What an antibody Fv needs at the surface of HPr

The binder covers a patch of strands and loops, along with the edge of a helix, on the phosphocarrier protein HPr from Bacillales. It is an antibody Fv with a heavy and a light chain, each numbered sequentially from its first residue. All structures here are modelled, and every effect on binding comes from a calculation on the interface, not from a laboratory measurement.

Target sequence: MKEQSVIVQLESGLHARPASEFVSAAQRFSSKISLQVGDKTVDGKSILGILSLAVAKGTQVVVQADGQDEEEAVRALTSILASAQ

Starting design: VH: EVQLVESGGGLVQPGGSLRLSCAASGFTFDDFQMHWVRQAPGKGLEWVAYIYDDLGAKYYADSVKGRFTISADTSKNTAYLQMNSLRAEDTAVYYCARLGVRRKYIGLDYWGQGTLVTVSS VL: DIQMTQSPSSLSASVGDRVTITCRASQSVGNLLAWYQQKPGKAPKLLIYSYSNLQSGVPSRFSGSRSGTDFTLTISSLQPEDFATYYCQQSKKVPWTFGQGTKVEIK

Predicted complex (target, then binder):
């Protein structure tokens, strides 16, 4: 399992289109993907899960991946969250 | 051994500029979030800014946004804080600190010794 | 912004005393709460992360606990080297914010 913390830079956080884009990117990896905010953890491949976290710009999150492509997954997904959009 | 050394502090007039450096040793700093935290004389701690150079990410406290610029030089393993349009309320000891990377656990685990910035006529 | 309110702002204690310091967040920070110790003229030192986990090298007399948005740092038996100022800090959302500090003085 690989994990990486990141402060979300997305202007709208993980709402609407950014949430859909994150989920779509996560679904391309074979690893199990989780997103954690504090003590809440959701399935990173679930749009309903991601929206339930109500992640805003500036929130500290942890991306977790467990599987054959776990390192690539963590790198790609944290890069999406750290992008200034 | 992990070390952080700040430099570049000094006395400057209001409206002036200073550039602080944070030289890191014992680790590759662009793999970590690097933070600046300041402390006015006799006062508490105030978070200023961070950089995560590997991801190209930066964020500033509202009190310094537009006046301070954080940057990094990976070849020198050094972070910088460019401070422009300085005000008296920017007078403080400036610390650089590293965000510790552990599974599910996060804190500023290493700090430099600090560098004093005094903004006074 | 998330405000962190510490109490007390100062206290006097003797070596061997049990000391508690509280920190209240203005909104939920989950487990993203750290405690720092600062001695005069020195940089802060991380004691506890994720509200209850001791940083490597920190003595077991330090402990942290949480009830909702209220966090407590406890020193079970105060030692001479523990006289310092203690800060809580939330890392849930930028700007990261610190409590105003609690100064622990020798009686």
């Amino acid at each position: 399992m690989k994990e990486q913390s990141v402060i979300v830079q997305l202007e709208s956080g993980l709402h609407a289109r950014p949430a859909s884009e994150f989920v779509s990117a996560a679904q391309r990896f074979s690893s199990k993907i989780s997103l954690q905010v504090g003590d809440k953890t959701v399935d990173g491949k679930s749009i309903l899960g991601i929206l339930s976290l109500a992640v805003a710009k500036g929130t500290q999150v942890v991306v977790q991946a467990d599987g054959q492509d776990e390192e690539e997954a963590v790198r790609a997904l944290t890069s999406i969250l750290a992008s200034a959009q | 051994e992990v070390q952080l050394v700040e430099s570049g502090g000094g006395l400057v007039q209001p409206g002036g500029s200073l550039r602080l450096s944070c030289a890191a040793s014992g680790f590759t700093f662009d793999d970590f979030q690097m933070h600046w935290v300041r402390q006015a004389p006799g006062k508490g701690l105030e978070w200023v800014a961070y950089i995560y150079d590997d991801l190209g990410a930066k964020y500033y406290a509202d009190s310094v946004k537009g006046r301070f610029t954080i940057s990094a030089d990976t070849s020198k393993n050094t972070a910088y804080l460019q401070m422009n349009s300085l005000r008296a309320e920017d007078t403080a000891v400036y610390y650089c600190a590293r965000l510790g990377v552990r599974r599910k656990y996060i804190g500023l685990d290493y700090w430099g010794q600090g560098t004093l910035v005094t903004v006074s006529s | 912004d998330i405000q962190m309110t510490q109490s007390p702002s100062s206290l006097s204690a003797s070596v061997g005393d049990r000391v508690t310091i509280t920190c209240r967040a203005s909104q939920s920070v989950g487990n993203l709460l750290a405690w720092y110790q600062q001695k005069p003229g020195k940089a802060p030192k991380l004691l506890i992360y994720s509200y209850s986990n001791l940083q490597s090298g920190v003595p077991s007399r330090f402990s942290g606990s949480r009830s909702g948005t209220d966090f407590t740092l406890t020193i079970s038996s105060l030692q001479p080297e523990d006289f310092a100022t203690y800060y809580c800090q939330q890392s849930k959302k930028v700007p990261w914010t610190f409590g105003q500090g609690t100064k622990v003085e020798i009686k």

Binder residues are labelled heavy or light, and residues without a chain label belong to the target. Each mutant adds an edit to the current lead and is compared with it, beginning with the starting design.

1. What does heavy A57L do in CDR-H2?

Prediction: The mutant is expected to bind far worse, and the edit is dropped. The alanine rests against Q9 in a target loop, whereas with leucine the complex cannot be modelled with confidence. The position may have room only for a small side chain.

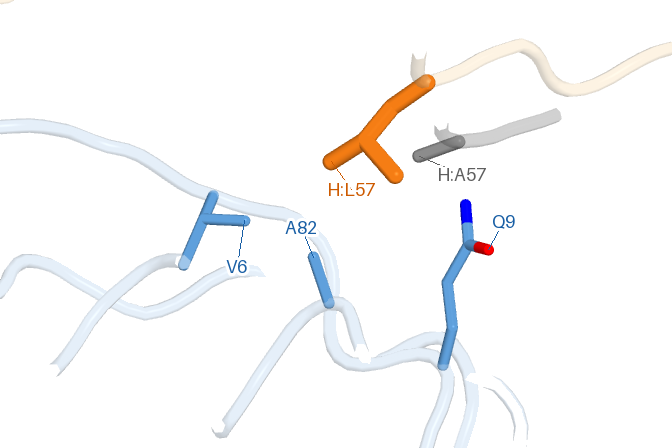
Heavy A57L near target V6, Q9 and A82, with the old side chain gray, the new one orange and target residues blue. Only one of the repeated predictions is pictured each time, with dashes for its possible hydrogen bonds; the discussion ignores those that don't recur across predictions.

2. How does heavy R103D, in CDR-H3, affect binding?

Prediction: Computed affinity is about the same, and the current lead stays. The arginine lies against M1 and E3 and hydrogen bonds to the M1 backbone. Aspartate gives up these contacts and puts a negative charge near the negative E3. That this costs so little suggests the side chain contributes little here.

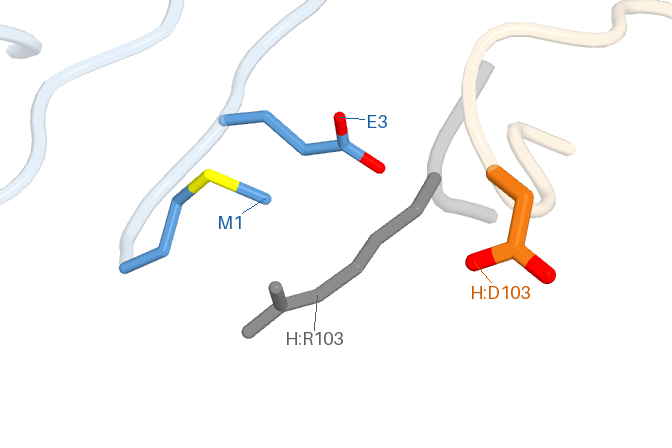
Heavy R103D beside target M1 and E3.

3. What happens with heavy R103Y?

Prediction: The mutant performs about like the current lead in silico and is not kept. Tyrosine only grazes E3 and replaces neither the contact nor the hydrogen bond with M1. Basic, acidic and aromatic residues all fare alike, so the position appears tolerant.

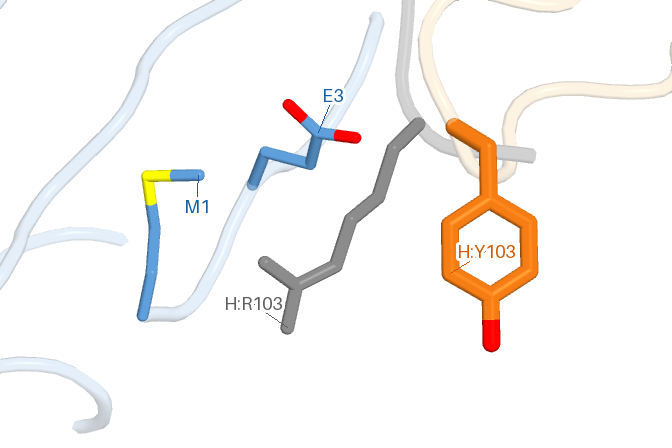
Heavy R103Y with target M1 and E3.

4. What is the effect of heavy L55R in CDR-H2?

Prediction: The edit is expected to reduce affinity sharply and is discarded. Leucine sits against T78 and A82 on the target helix, while the arginine mutant yields no reliable binding arrangement. A long, charged side chain is probably a poor match for the small nonpolar surface these residues offer.

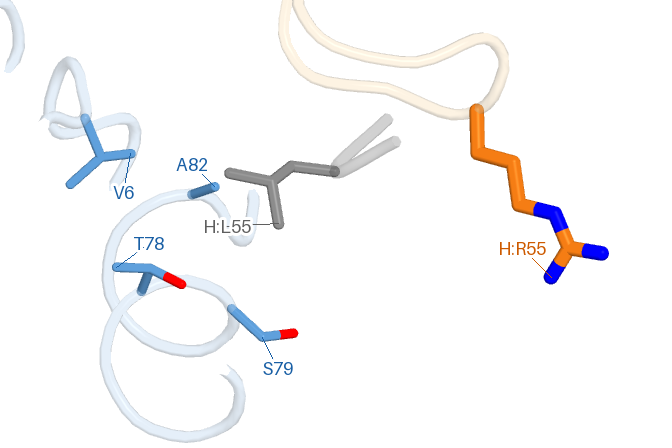
Heavy L55R, laid onto the earlier design's pose, with target V6, T78, S79 and A82.

5. How does light K93V fare in CDR-L3?

Prediction: It is predicted to impair binding, so lysine stays. The lysine lies along G58, but with valine the placement of the Fv becomes uncertain. Branching close to the backbone may suit this loop less well than a flexible chain does, though there are no dependable new contacts to check this against.

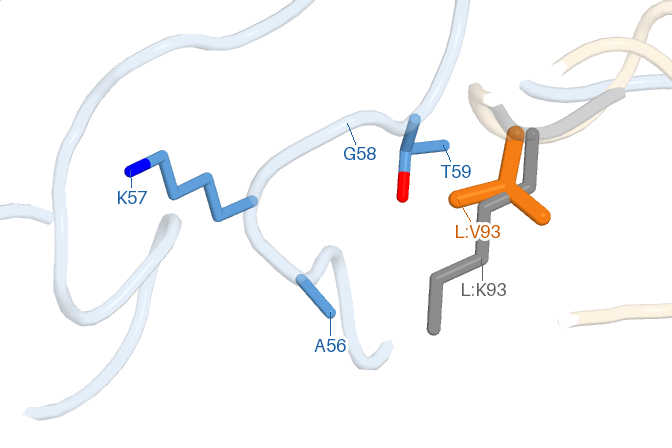
Light K93V next to target A56, K57, G58 and T59.

6. What does light W96F do in CDR-L3?

Prediction: The mutant is predicted to bind far better and becomes the current lead. Both rings touch I7, so the visible change lies elsewhere. Heavy V101 now meets Q4 and forms a backbone-to-backbone hydrogen bond with S5, and heavy Q33 hydrogen bonds to Q60. Meanwhile heavy Y52 no longer leans against Q4, heavy R103 leaves E3, and the backbone bond from heavy K58 to Q9 goes. The smaller ring plausibly lets CDR-H3 settle against the target strand while still covering the hydrophobic I7.

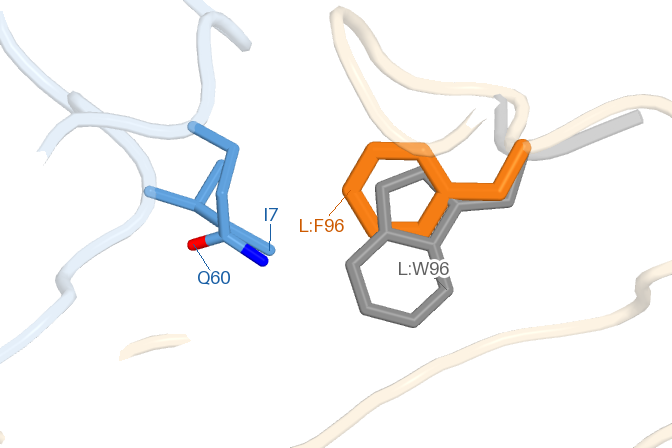
Light W96F with target I7 and Q60.

7. How does light G30L, in CDR-L1, affect binding?

Prediction: Predicted affinity is lower, and glycine is retained. Glycine only brushes D39, whereas leucine reaches V37. Across the interface, heavy V101 loses Q4 and its backbone bond to S5, and heavy R102 loses a hydrogen bond to Q4. Heavy D31 and heavy Y52 gain contacts with Q4, and heavy K58 with Q9, evidently without making up the loss. The added bulk may shift the Fv and loosen CDR-H3.

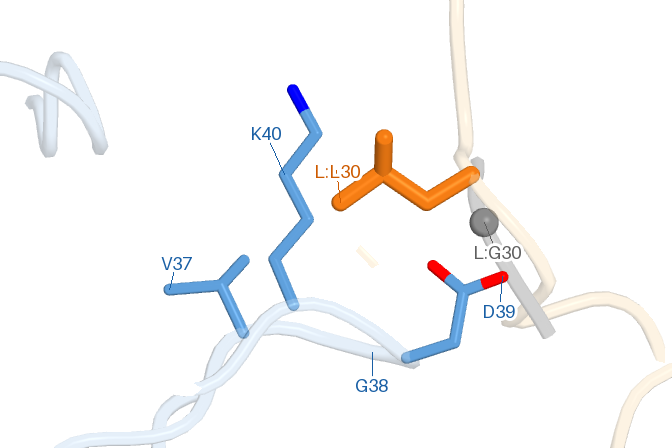
Light G30L beside target V37, G38, D39 and K40.

8. What happens with heavy L55W?

Prediction: This mutant underperforms badly in silico and is set aside. In the current lead, leucine touches T78, S79 and A82, but tryptophan makes no lasting contact with the target. It is also hydrophobic, so size and shape are the likelier problem at this helix.

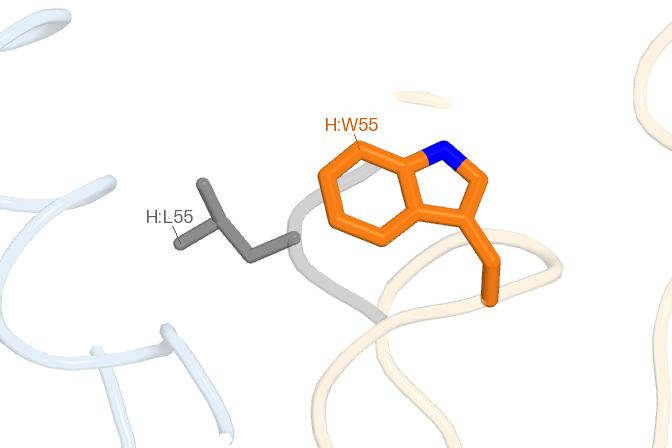
Heavy L55W, with the old binder laid onto the new pose and no target residue close enough to be drawn.

9. What is the effect of light V94I in CDR-L3?

Prediction: The edit is predicted to impair binding greatly and is dropped. Like valine, isoleucine touches I7 and G58 and keeps the backbone hydrogen bond with G58. However, heavy V101 loses Q4 and S5, and heavy A57 loses Q9, while heavy Y52, K58 and R103 pick up other contacts. The site seems so snug that one extra carbon displaces the heavy chain.

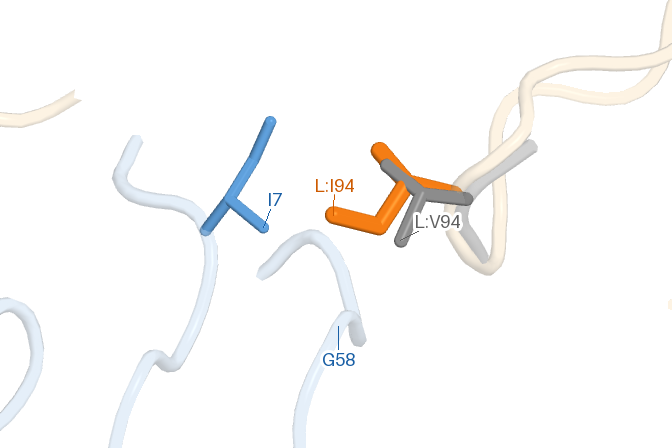
Light V94I against target I7 and G58.

10. How does heavy Y52D fare in CDR-H2?

Prediction: It outperforms the current lead in silico and takes its place. Tyrosine hydrogen bonds to Q4, while aspartate has no persistent contact with the target. Elsewhere heavy L55 reaches V6, light K93 reaches T59, and the light S91 backbone hydrogen bonds to Q60, although heavy Q33 loses its own bond to Q60. Removing the bulky ring may allow a closer fit, and nothing shows that the negative charge itself helps.

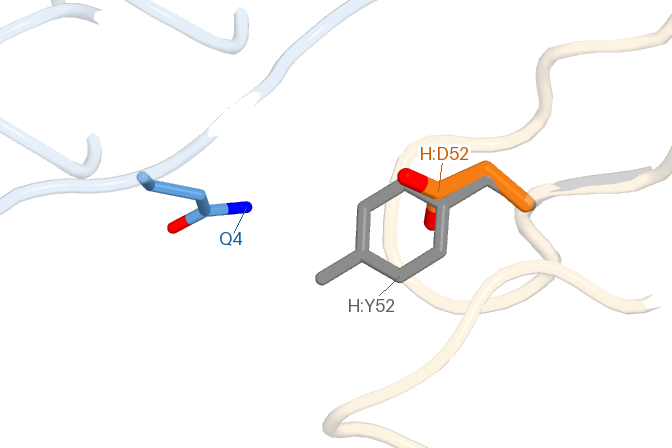
Heavy Y52D near target Q4.

11. What does light V94S do?

Prediction: Expected affinity is far lower, so valine remains. Serine keeps the backbone bond with G58 and adds a side-chain hydrogen bond to the backbone of the same residue, but it gives up the nonpolar contact with I7 and G58. Heavy V101 and heavy R102 also lose their hold on the Q4 and S5 stretch. An added polar bond apparently cannot replace a close hydrophobic fit.

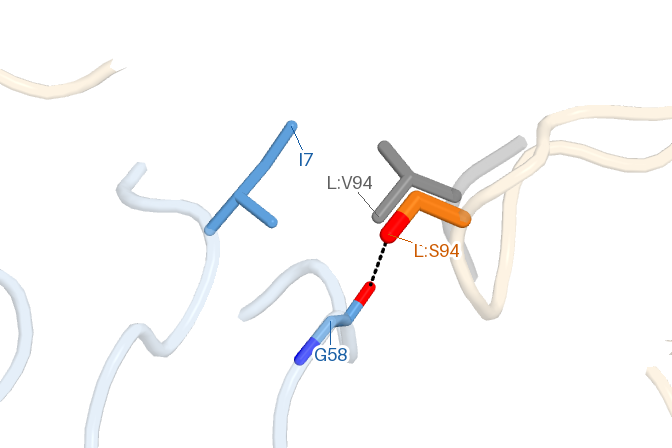
Light V94S with target I7 and G58.

12. How does heavy K104N, in CDR-H3, affect binding?

Prediction: The mutant is predicted to bind much worse and is not kept. Lysine hardly reaches E3, whereas asparagine hydrogen bonds to Q36, and the heavy R103 backbone gains a bond to E3. In exchange, the bonds from heavy V101 to S5 and from heavy R102 to Q4 disappear, as does the contact of light K93 with T59. The new bonds may come with a less favorable position of CDR-H3, and losing a positive charge near E3 could also matter.

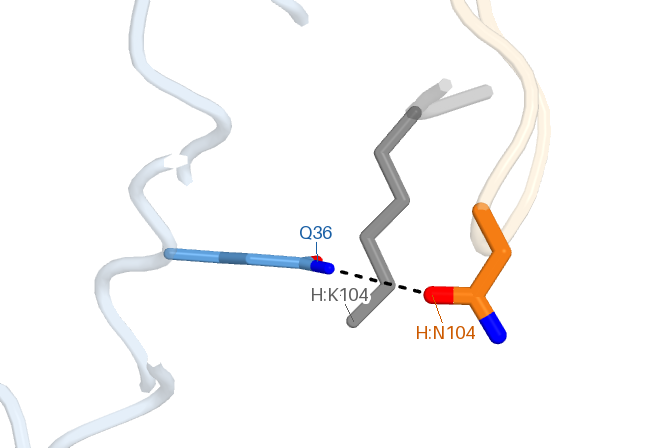
Heavy K104N, with the old binder laid onto the new pose, beside target Q36.

13. What happens with heavy V101T in CDR-H3?

Prediction: The edit is expected to reduce affinity and is discarded. Threonine preserves the backbone hydrogen bond with S5 but lacks valine's close contact with Q4 and S5. The two side chains are similar in shape, so the methyl group that becomes a hydroxyl probably supplies useful nonpolar contact against the strand.

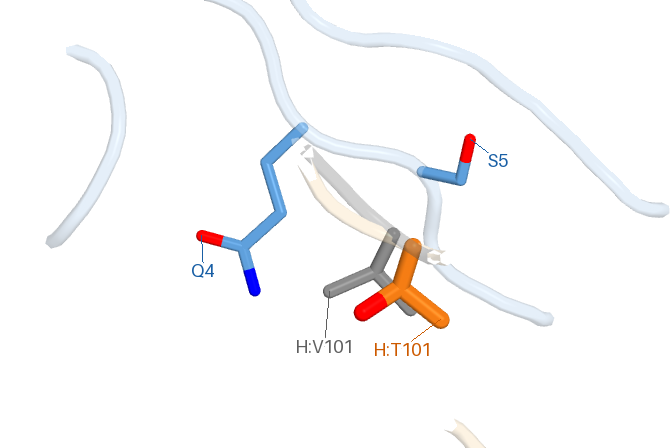
Heavy V101T along target Q4 and S5.

14. What is the effect of light V94F?

Prediction: Computed affinity is much lower, and valine again stays. Phenylalanine still touches I7 and G58 and holds the backbone bond, but neighboring light K93 loses G58 and T59, and heavy R102 loses its bond to Q4. The ring probably crowds the site. Taken with isoleucine and serine, this suggests a need for both valine's size and its nonpolar character.

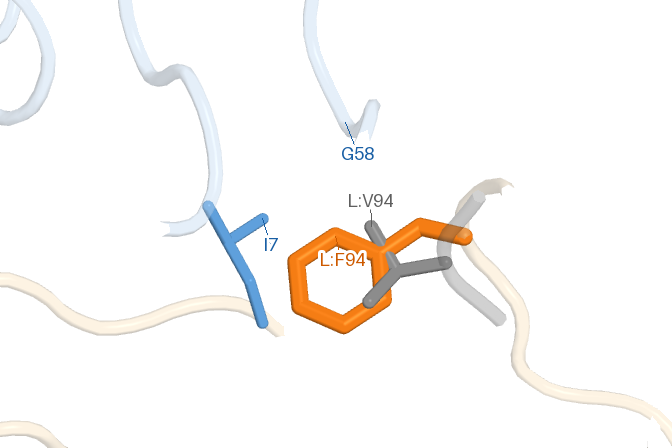
Light V94F against target I7 and G58.

15. How does heavy R102S fare in CDR-H3?

Prediction: It underperforms by a wide margin in silico and is dropped. Arginine hydrogen bonds to Q4, while the short serine only skims E3. Heavy R103 gains contact with E3, but light K93 loses T59. Arginine's reach to Q4 seems important, and its charge may also suit the neighborhood of the acidic E3.

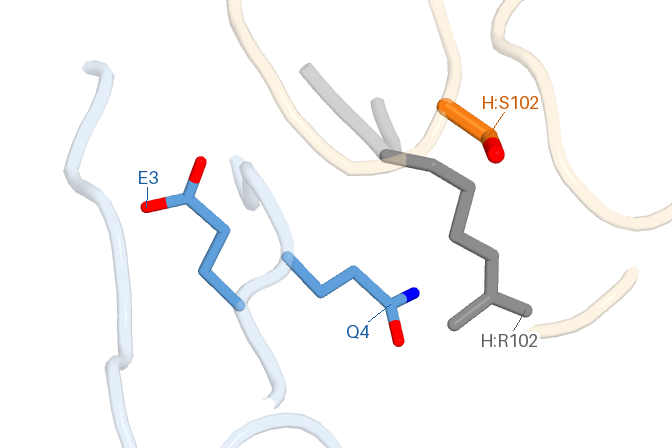
Heavy R102S near target E3 and Q4.

16. What does heavy L55M do?

Prediction: The mutant is predicted to bind worse, so leucine is kept. Methionine still meets T78 and A82 but misses V6. It costs less than arginine or tryptophan did on earlier leads, which fits a site that favors a medium-sized nonpolar side chain, with branched leucine best bridging strand and helix.

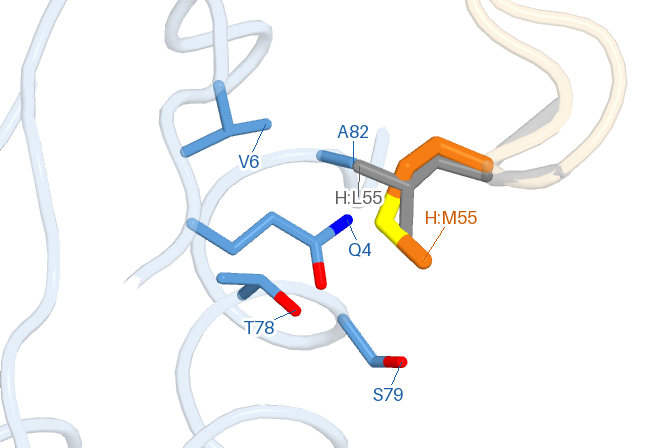
Heavy L55M with target Q4, V6, T78, S79 and A82.

The best design overall carries light W96F and heavy Y52D. It is predicted to bind far better than the starting design, and its interface is modelled with confidence.

Final design: VH: EVQLVESGGGLVQPGGSLRLSCAASGFTFDDFQMHWVRQAPGKGLEWVAYIDDDLGAKYYADSVKGRFTISADTSKNTAYLQMNSLRAEDTAVYYCARLGVRRKYIGLDYWGQGTLVTVSS VL: DIQMTQSPSSLSASVGDRVTITCRASQSVGNLLAWYQQKPGKAPKLLIYSYSNLQSGVPSRFSGSRSGTDFTLTISSLQPEDFATYYCQQSKKVPFTFGQGTKVEIK

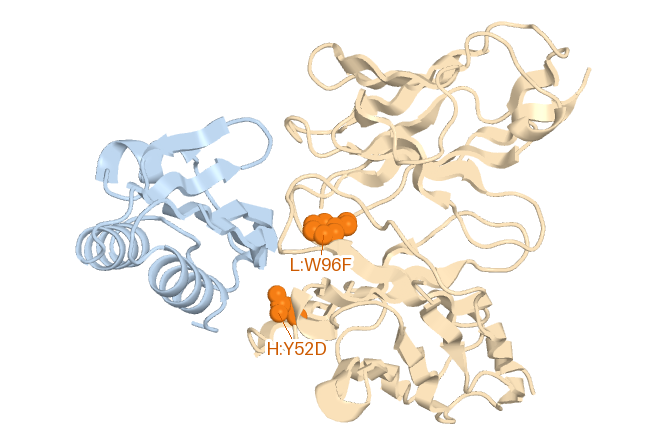
The whole final complex, with the target pale blue, the binder pale orange and the side chains that differ from the start as orange spheres.

What does this target want from a binder? The predictions favor closely fitted nonpolar side chains around its first strand. I7 is covered by light V94, light F96 and heavy Y50, with valine preferred at light 94 and phenylalanine preferred to tryptophan at light 96. Heavy L55 spans V6, T78 and A82. CDR-H3 does best with valine at heavy 101, its backbone paired with S5, arginine at heavy 102 reaching Q4, and lysine retained at heavy 104.

On the light-chain side, the modelled backbone of CDR-L3 hydrogen bonds to G58 and Q60, and lysine at light 93 lies along G58 and T59. Light N31 and light L32 meet G38, and light R66 forms a salt bridge with D39, though these three positions are untested.

The predictions favor keeping heavy 57 and light 30 small, and aspartate over tyrosine at heavy 52, while heavy 103 tolerates varied chemistry. They argue against extra bulk at light 94, polar replacements for either valine, and charged or oversized residues at heavy 55. Above all, they disfavor gaining a local contact at the expense of CDR-H3's hold on Q4 and S5.